The binder was a nanobody, a single antibody domain of 116 residues that reaches its target mainly through three loops, CDR1 to CDR3. The target was a DUF1987 domain-containing protein from Bacteroidota.

Target: MDVLSIKGTSQYPEVLLNKKKGSLEFSGNSLPEDAKGFFEPIIDWINDYIQSPCEQTTISFRMIYYNTPSSKIIFQLLKKFEGIQKNEQSKVLVHWYYADDDIDMREAGGDYSENVKIPFKLIAYKE
Starting binder: QVQLQESGGGLVQAGGSLRLSCAASGNISSFLRVGWYRQAPGKEREFVAGIIQDYISYADSVKGRFTISRDNAKNTVYLQMNSLKPEDTAVYYCAAYGRETGKSYWGQGTQVTVSS

The two are predicted to dock like this:
Amino acid sequence: MDVLSIKGTSQYPEVLLNKKKGSLEFSGNSLPEDAKGFFEPIIDWINDYIQSPCEQTTISFRMIYYNTPSSKIIFQLLKKFEGIQKNEQSKVLVHWYYADDDIDMREAGGDYSENVKIPFKLIAYKE
Amino acid sequence: QVQLQESGGGLVQAGGSLRLSCAASGNISSFLRVGWYRQAPGKEREFVAGIIQDYISYADSVKGRFTISRDNAKNTVYLQMNSLKPEDTAVYYCAAYGRETGKSYWGQGTQVTVSS
């Protein structure tokens, strides 16, 4: 099965990863006490995906809040996809959703966009 | 508190089989993830096999030889290890990730030694 699906809780995000679609979706909160433990299988899935990626890869973030360990892991994820875009294995696009009144989340998306060579779309939504 | 206890380790000749068991306190279906890790002397702990809800994954080094399963009625996770090789020699740890706690829980480990 090429799909990894995790229902979110108040502590960790909803996650939907689909190899056939080239689609990764993260939403909700990420503040698990053991962030490395939560994300380990997601990183393993990504490591497998990037060996034979789709022509296009779309990564969507609709985060409400995430802690510093989660922020570092998000950066690590993005660096892996930067690699496959640089090698022309896949065209990677990030959709970064933020509530229109959440300046911190908008700035976080901007900061990631400036530090990885992947196109971002920063997309405001009204709650 | 969640407690995990491994059993079934031992000494086996190369090409042989072992079945590891991990008994969990509480309801095993309440974990987001259950799985097995191993650590050989002088090396870092590495992933072996895991179950996340309905998704099963294996490390490349054990694919086709090892099978992870769980029995909710017995509150137990298993690792069936076939075609064992000397490089499979390690302490094997059961691990689980709490759905509600957001924490990882680890057993104390069971030794597997594969002789050539």
């Amino acid at each position: 099965m090429d799909v990894l699906s995790i229902k979110g809780t108040s502590q960790y995000p909803e996650v939907l990863l689909n190899k056939k679609k080239g689609s990764l979706e993260f939403s909700g909160n990420s503040l698990p006490e053991d962030a490395k433990g939560f994300f380990e299988p997601i990183i393993d899935w990504i490591n497998d995906y990037i060996q034979s990626p789709c022509e296009q890869t779309t990564i969507s973030f609709r985060m409400i809040y995430y802690n510093t360990p989660s922020s570092k892991i998000i950066f690590q994820l993005l660096k892996k996809f930067e690699g496959i875009q640089k090698n022309e294995q896949s065209k990677v696009l990030v959709h970064w959703y933020y509530a229109d009144d959440d300046i911190d989340m908008r700035e976080a998306g901007g900061d990631y966009s400036e530090n990885v060579k992947i196109p971002f779309k920063l997309i405001a939504y009204k709650e | 508190q969640v407690q995990l206890q491994e059993s079934g380790g031992g000494l086996v000749q190369a090409g042989g089989s072992l079945r590891l068991s991990c008994a969990a306190s509480g309801n095993i279906s309440s974990f987001l993830r259950v799985g097995w890790y191993r650590q050989a002397p002088g090396k870092e702990r590495e992933f072996v096999a895991g179950i996340i809800q309905d998704y099963i994954s294996y490390a490349d080094s054990v694919k086709g030889r090892f099978t992870i399963s769980r029995d909710n009625a017995k509150n137990t996770v298993y690792l069936q290890m076939n075609s064992l090789k000397p490089e499979d020699t390690a302490v094997y740890y059961c691990a689980a990730y709490g759905r509600e706690t957001g924490k990882s829980y680890w057993g104390q480990g069971t030794q597997v030694t594969v002789s050539s």

Both chains were numbered sequentially from their first residue. No binding was ever measured: the structures and the outcomes below are all a model's predictions.

The modelled site on the target combined greasy and acidic features. Leu4 and Ile6 on a strand, Tyr12 in a loop, and Phe38 and Trp45 on helices offered hydrophobic surface; Glu33, Asp34 and Glu40 supplied negative charge. In the starting binder, Leu32 of CDR1 lay against Ile6, Tyr12 and Phe38, while Arg33 formed a salt bridge with Glu40. Ile52 and Tyr55 of CDR2 covered Leu4, with Tyr55 also reaching Val3 and Trp45. In CDR3, Tyr97 sat among Tyr12, Gly37 and Phe38, and its side chain hydrogen-bonded to the backbone of Asp34. Gly102 paired backbone to backbone with Glu33 and Asp34, and Lys103 formed a salt bridge with Glu33.

The first variant carried three mutations: isoleucine 52 to tryptophan, tyrosine 97 to arginine and arginine 99 to leucine. The starting binder was predicted to remain much the better binder of the target. Ile52 had touched the target's Leu4 and Pro41, Tyr97 had filled the Tyr12/Phe38 area, and Arg99 had hydrogen-bonded to Tyr12 through its own backbone. The model gave no trustworthy placement for the replacements. Arginine at 97 gives up an aromatic ring among hydrophobic neighbours, which may have contributed, but the three effects cannot be separated.

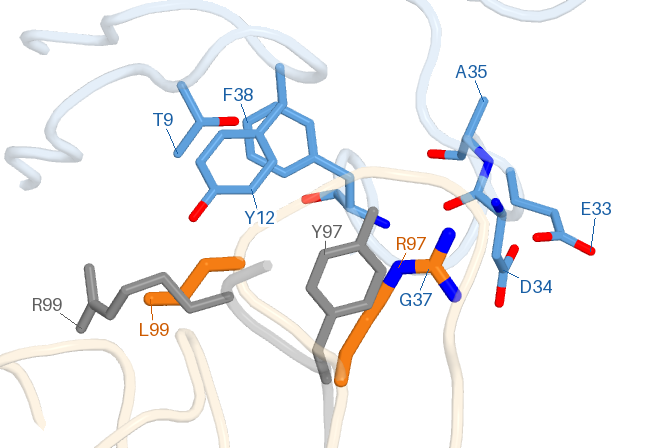
Tyrosine 97 to arginine and arginine 99 to leucine, laid onto the earlier design's pose, near the target's Tyr12, Asp34 and Phe38; old side chains are gray, new ones orange and target residues blue. Here and below, any dashes link polar atoms that lie close in one sampled model; the text goes by what most predictions agree on, which may be fewer bonds.

The next variant combined tyrosine 55 to leucine, threonine 101 to leucine and serine 104 to glycine. Together they were predicted to disfavor complex formation strongly. Tyr55 had covered the target's Val3, Leu4 and Trp45, Ser104 had hydrogen-bonded to Asp34, and Thr101 had made only marginal contact. Glycine has no side chain with which to replace the serine's hydroxyl, a plausible part of the loss, though not one this variant isolates.

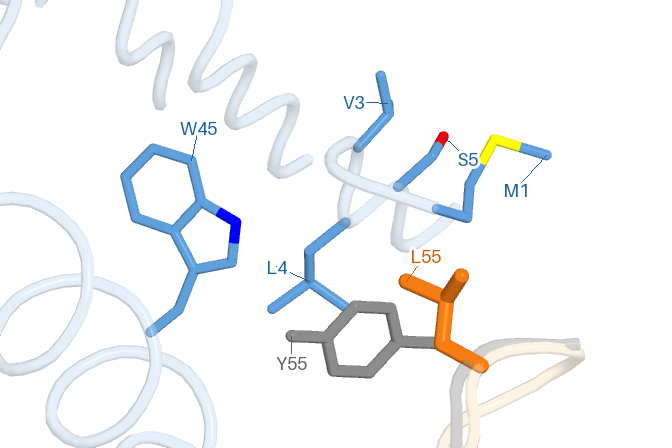
Tyrosine 55 to leucine, laid onto the earlier design's pose, with the target's Val3, Leu4 and Trp45.

Threonine 101 to proline was then assessed alone, and the binder was predicted to fall far short of the current lead. Thr101 had only grazed the target's Gln11 and Glu33, so lost side-chain contacts hardly explain the result. Proline restricts the backbone, and it may have disturbed a CDR3 loop whose neighbours bind through their backbones.

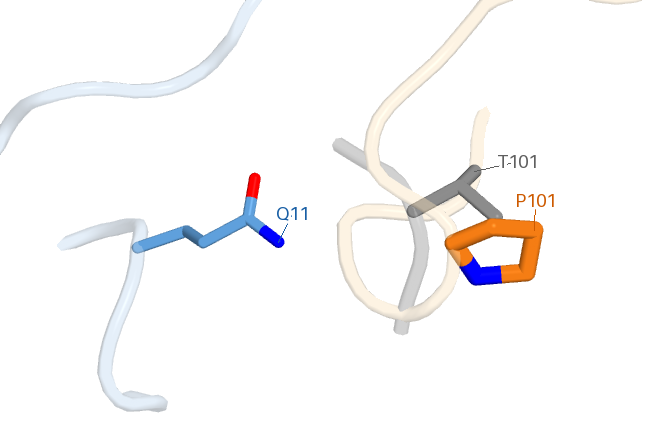
Threonine 101 to proline, laid onto the earlier design's pose, beside the target's Gln11.

Tyrosine 55 to asparagine was the next single mutation. Predicted binding to the target improved, and the variant became the current lead. The contacts did not make this obvious: Tyr55 had lain on Val3, Leu4 and Trp45, whereas Asn55 touched only Met1. Elsewhere, the side chain of Gln53 gained a hydrogen bond to the backbone of the target's Lys7, which may have offset part of the lost packing.

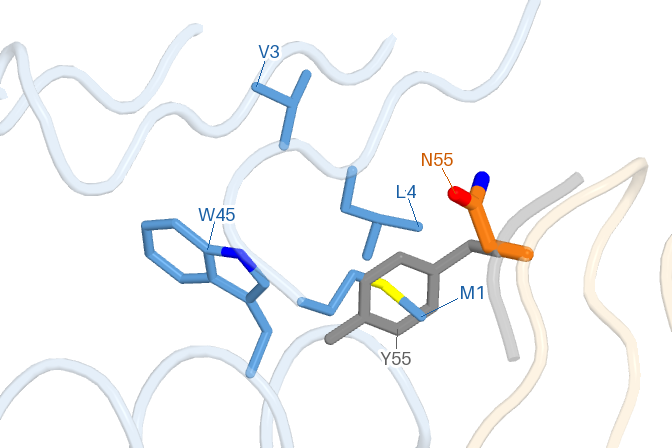
Tyrosine 55 to asparagine, with the target's Met1, Val3, Leu4 and Trp45.

On that background, tyrosine 97 was changed to histidine. On this prediction, the mutation would make binding much weaker. In the lead, Tyr97 packed against the target's Tyr12, Asp34, Gly37 and Phe38 and hydrogen-bonded to the backbone of Asp34. Histidine is aromatic and polar, but smaller and without the phenol group; that combination apparently did not substitute for tyrosine.

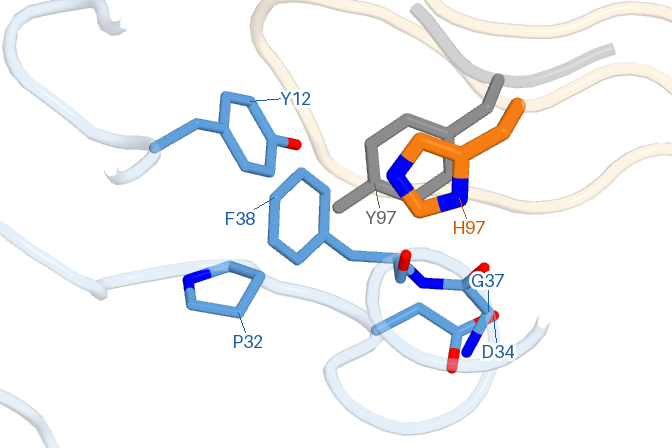
Tyrosine 97 to histidine, with the target's Tyr12, Asp34, Gly37 and Phe38.

The same position was then reduced from tyrosine 97 to alanine. The predicted verdict was greatly reduced binding. Alanine keeps neither the ring that lay by Tyr12 and Phe38 nor a polar group to reach the Asp34 backbone. As a single mutation, it supports the inference that the tyrosine side chain itself matters.

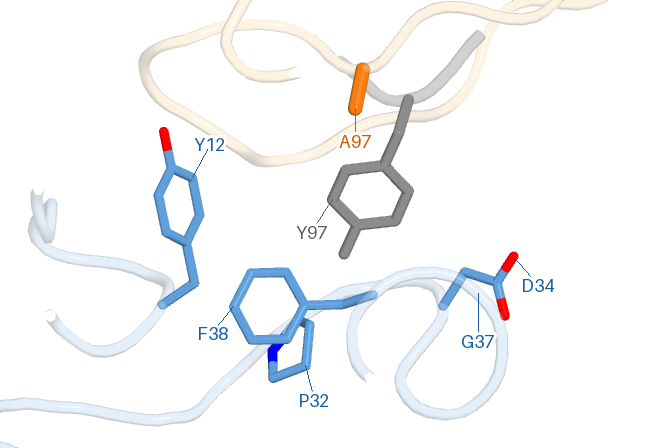
Tyrosine 97 to alanine, with the target's Tyr12, Asp34, Gly37 and Phe38.

Another variant joined leucine 32 to isoleucine, arginine 33 to histidine and glycine 102 to serine. The current lead was predicted to stay far ahead as a binder of the target. Leu32 had rested on Ile6, Tyr12 and Phe38; Arg33 had bridged to Glu40 and bonded to the backbone of Gly37; Gly102 had paired with Glu33 and Asp34 through its backbone. Histidine is shorter than arginine and less reliably charged, so a weakened link to Glu40 is one possible cause. The result does not assign blame among the three.

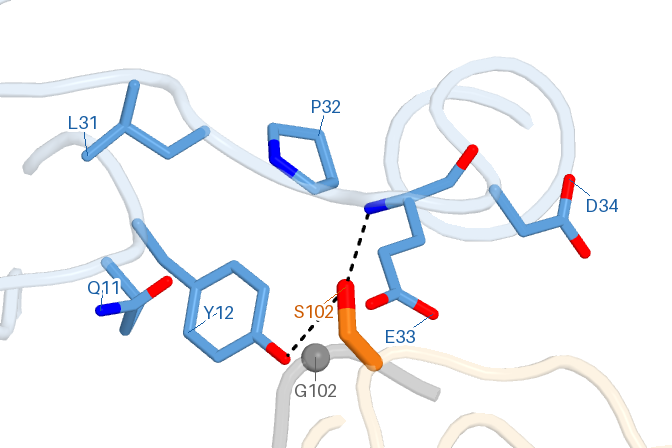
Glycine 102 to serine, with the target's Tyr12, Pro32, Glu33 and Asp34.

Asparagine 55 to threonine, tyrosine 97 to valine and glutamate 100 to lysine came next as a set. The set was predicted to disfavor complex formation strongly. Asn55 had touched Met1, and Glu100 had hydrogen-bonded to the target's Gln11 through its backbone, an interaction that does not directly depend on its side chain. Valine has neither ring nor hydroxyl, so the loss of Tyr97 is a reasonable suspect, though not a proven one.

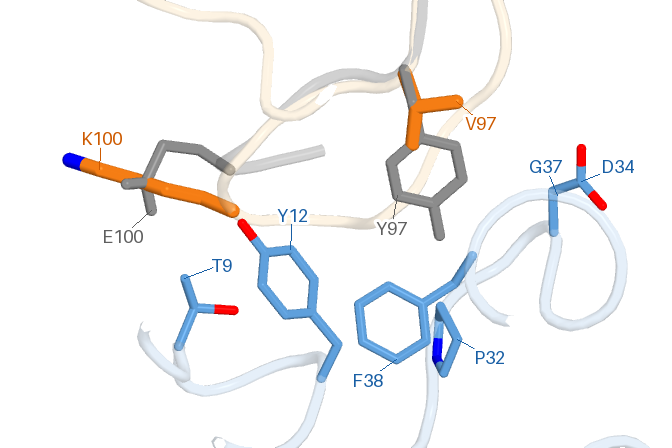
Tyrosine 97 to valine and glutamate 100 to lysine, laid onto the earlier design's pose, near the target's Tyr12, Asp34 and Phe38.

The following variant had isoleucine 56 to tryptophan, tyrosine 97 to phenylalanine and threonine 101 to leucine. Once assessed, it was predicted to perform far below the current lead. Ile56 had brushed Met1 and Thr101 had brushed Gln11, both weakly. Phenylalanine keeps the ring of Tyr97 but lacks the hydroxyl, and so cannot remake the side-chain bond to the Asp34 backbone. That may have mattered, but the two bulkier companions leave it uncertain.

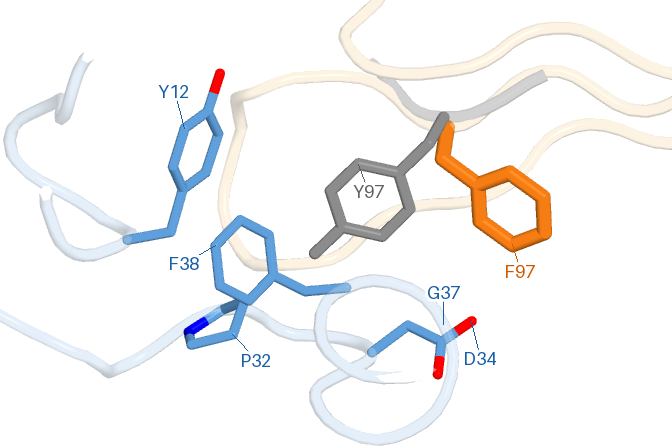
Tyrosine 97 to phenylalanine, laid onto the earlier design's pose, with the target's Tyr12, Asp34 and Phe38.

Asparagine 55 to valine, tyrosine 97 to histidine and glutamate 100 to leucine were then combined. Predicted binding to the target was greatly reduced. Histidine 97 had already fared badly alone on this same background, so its presence could account for much of the drop. What valine 55 and leucine 100 added cannot be read from this result.

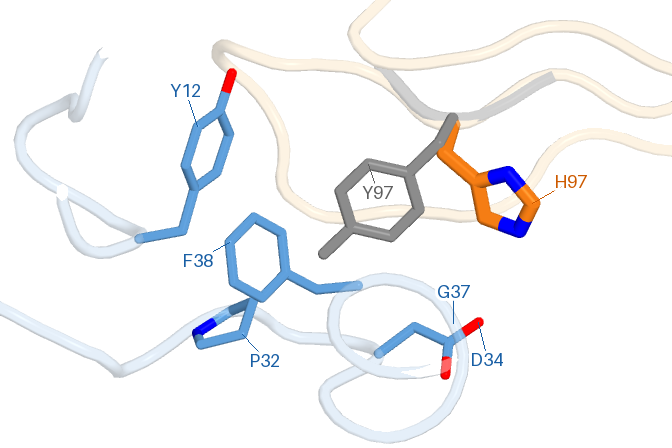
Tyrosine 97 to histidine, laid onto the earlier design's pose, with the target's Tyr12, Asp34 and Phe38.

The next three mutations were glutamine 53 to histidine, tyrosine 97 to aspartate and glycine 102 to serine. On this prediction, they would make binding much weaker. Gln53 had hydrogen-bonded to the backbones of the target's Ser5 and Lys7. Aspartate at 97 would place negative charge near Asp34 and remove the aromatic ring, a likely but unisolated problem.

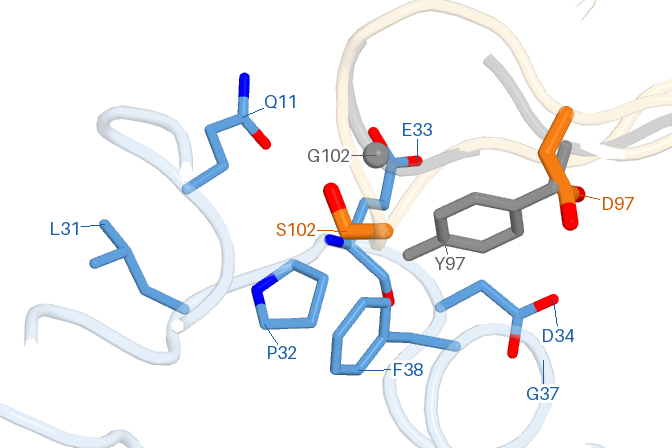
Tyrosine 97 to aspartate and glycine 102 to serine, laid onto the earlier design's pose, near the target's Glu33, Asp34 and Phe38.

Asparagine 55 to leucine, arginine 99 to phenylalanine and lysine 103 to arginine formed another variant. The predicted verdict was greatly reduced binding. Asn55 had met Met1, Arg99 had used its backbone to bond to Tyr12, and Lys103 had bridged to Glu33. Arginine retains lysine's positive charge, so charge at 103 offers no ready explanation; the contacts do not settle which change did the damage.

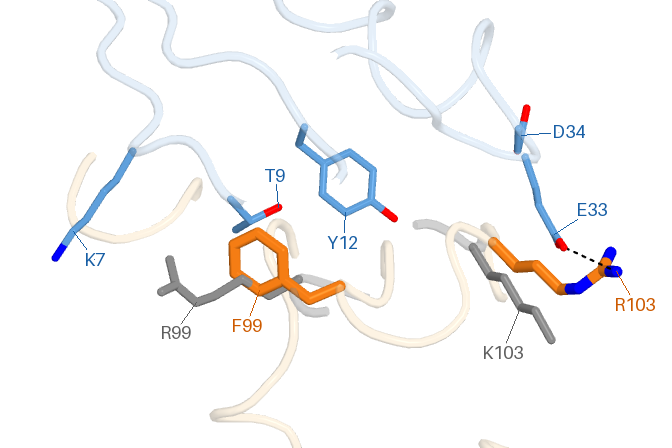
Arginine 99 to phenylalanine and lysine 103 to arginine, with the target's Tyr12, Glu33 and Asp34.

Lysine 103 to arginine was also assessed alone. It was predicted to match the current lead as a binder of the target, and the lead was left as it was. Arg103 kept both the packing and the salt bridge with Glu33, as expected from its like charge. The backbone bond from Glu100 to Gln11 disappeared, without a noticeable predicted cost.

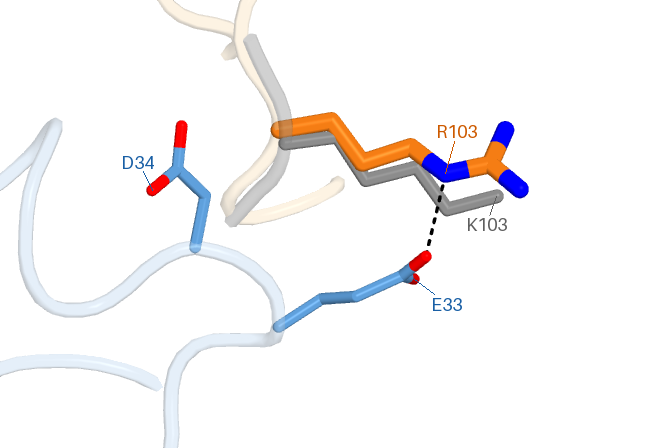
Lysine 103 to arginine, with the target's Glu33 and Asp34.

The next variant carried arginine 33 to lysine, asparagine 55 to tyrosine and glycine 102 to serine. Together they were predicted to favor complex formation strongly, and all three were carried into the new current lead. Lys33 preserved the salt bridge with Glu40 and the bond to the Gly37 backbone. Tyr55, restored, covered Met1, Leu4 and Trp45. Ser102 kept the backbone pairing with Glu33 and Asp34, touched Tyr12 and Pro32, and added a side-chain bond to the Glu33 backbone. Some contacts were lost, including Glu100 to Gln11 and Gln53 to Lys7. The added contacts at 55 and 102 may explain the gain, but its shares remain unknown.

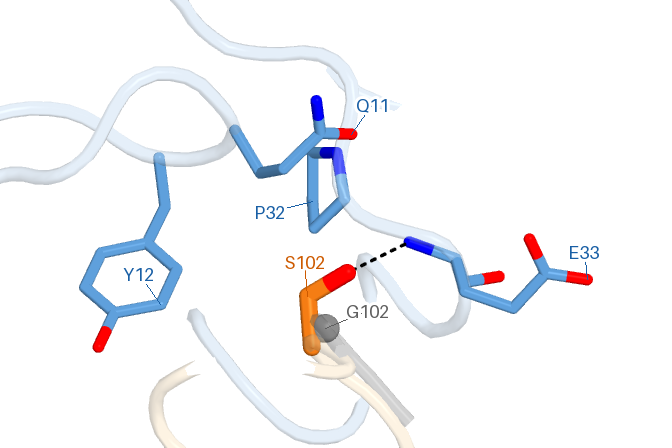
Glycine 102 to serine, with the target's Gln11, Tyr12, Pro32 and Glu33.

Isoleucine 52 to valine, aspartate 54 to glycine and tyrosine 97 to isoleucine were made on this new background. Once assessed, the binder was predicted to underperform the current lead by a wide margin. Ile52 had packed on Ile6 and Pro41, while Asp54 had scarcely met Met1. Isoleucine at 97 is greasy but has neither ring nor hydroxyl, which may be why it could not stand in for tyrosine.

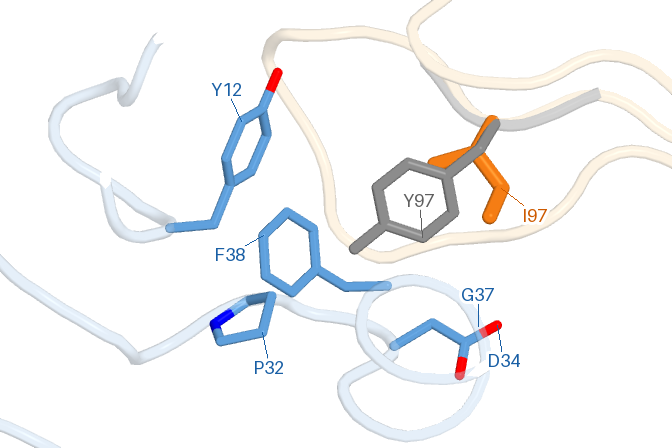
Tyrosine 97 to isoleucine, laid onto the earlier design's pose, with the target's Tyr12, Asp34 and Phe38.

Glutamine 53 to leucine, glycine 98 to aspartate and arginine 99 to histidine followed. Predicted binding to the target was greatly reduced. Gln53 had bonded through its side chain to the backbone of Ser5, which leucine cannot do. Gly98 had made slight contact with Tyr12, and Arg99 had bonded there through its backbone. The lost glutamine bond is only one candidate cause.

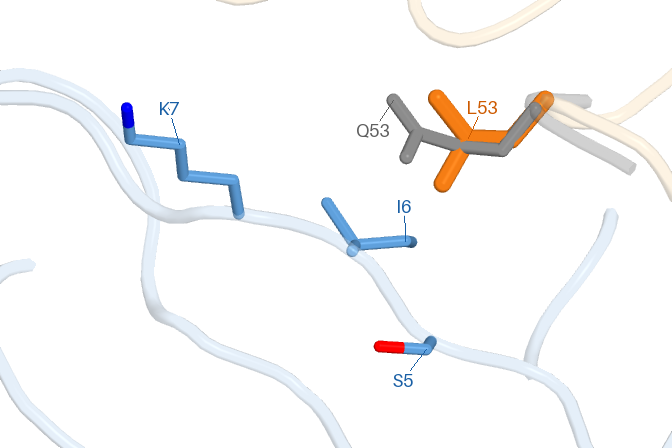
Glutamine 53 to leucine, laid onto the earlier design's pose, with the target's Ser5, Ile6 and Lys7.

The last variant had isoleucine 52 to valine, tyrosine 55 to leucine and tyrosine 97 to lysine. On this prediction, the mutations would make binding much weaker. Two aromatic side chains vanished at once: Tyr55 from Met1, Leu4 and Trp45, and Tyr97 from the Tyr12/Phe38 area. Their loss is a plausible cause, with the share of each unresolved.

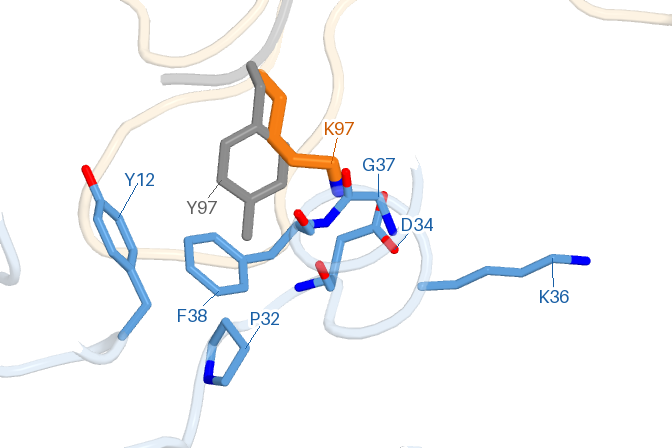
Tyrosine 97 to lysine, laid onto the earlier design's pose, with the target's Tyr12, Asp34 and Phe38.

The overall best was therefore the design with Lys33, Tyr55 and Ser102. Since Tyr55 was the original residue, it differed from the starting binder only at 33 and 102. It was predicted to bind far better than the start, with moderate confidence in the modelled interface.

Final binder: QVQLQESGGGLVQAGGSLRLSCAASGNISSFLKVGWYRQAPGKEREFVAGIIQDYISYADSVKGRFTISRDNAKNTVYLQMNSLKPEDTAVYYCAAYGRETSKSYWGQGTQVTVSS

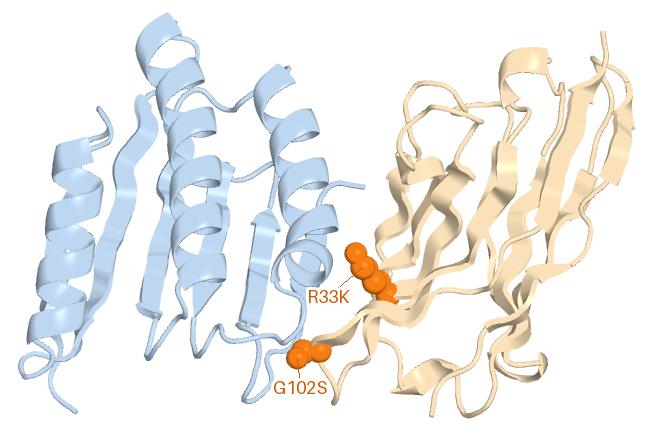
The whole final complex, with the target pale blue, the binder pale orange and the side chains that differ from the start shown as orange spheres.

For this target, the predictions most clearly favored tyrosine at 97, where an aromatic ring meets Tyr12 and Phe38 and a polar group reaches the Asp34 backbone. Histidine and alanine failed there alone; every other replacement failed in company. Position 33 appeared to want a long, positively charged side chain facing Glu40: arginine and lysine both served, while histidine was tried only within a losing set. Lysine or arginine suited 103, opposite Glu33.

Position 55 depended on context. Asparagine improved on tyrosine in the starting binder, yet tyrosine belonged to the best design; leucine, threonine and valine appeared only in losing combinations. Serine at 102 was part of the best design but also of two poor ones, so its benefit is not established in isolation. Leu32 and Ile52 supplied greasy contacts, and Gln53 a polar one, that are sensible to keep, though no single mutation tested them. The predictions advise against proline at 101, and suggest caution with changes around 98 to 104, where much of the binding runs through the loop's own backbone.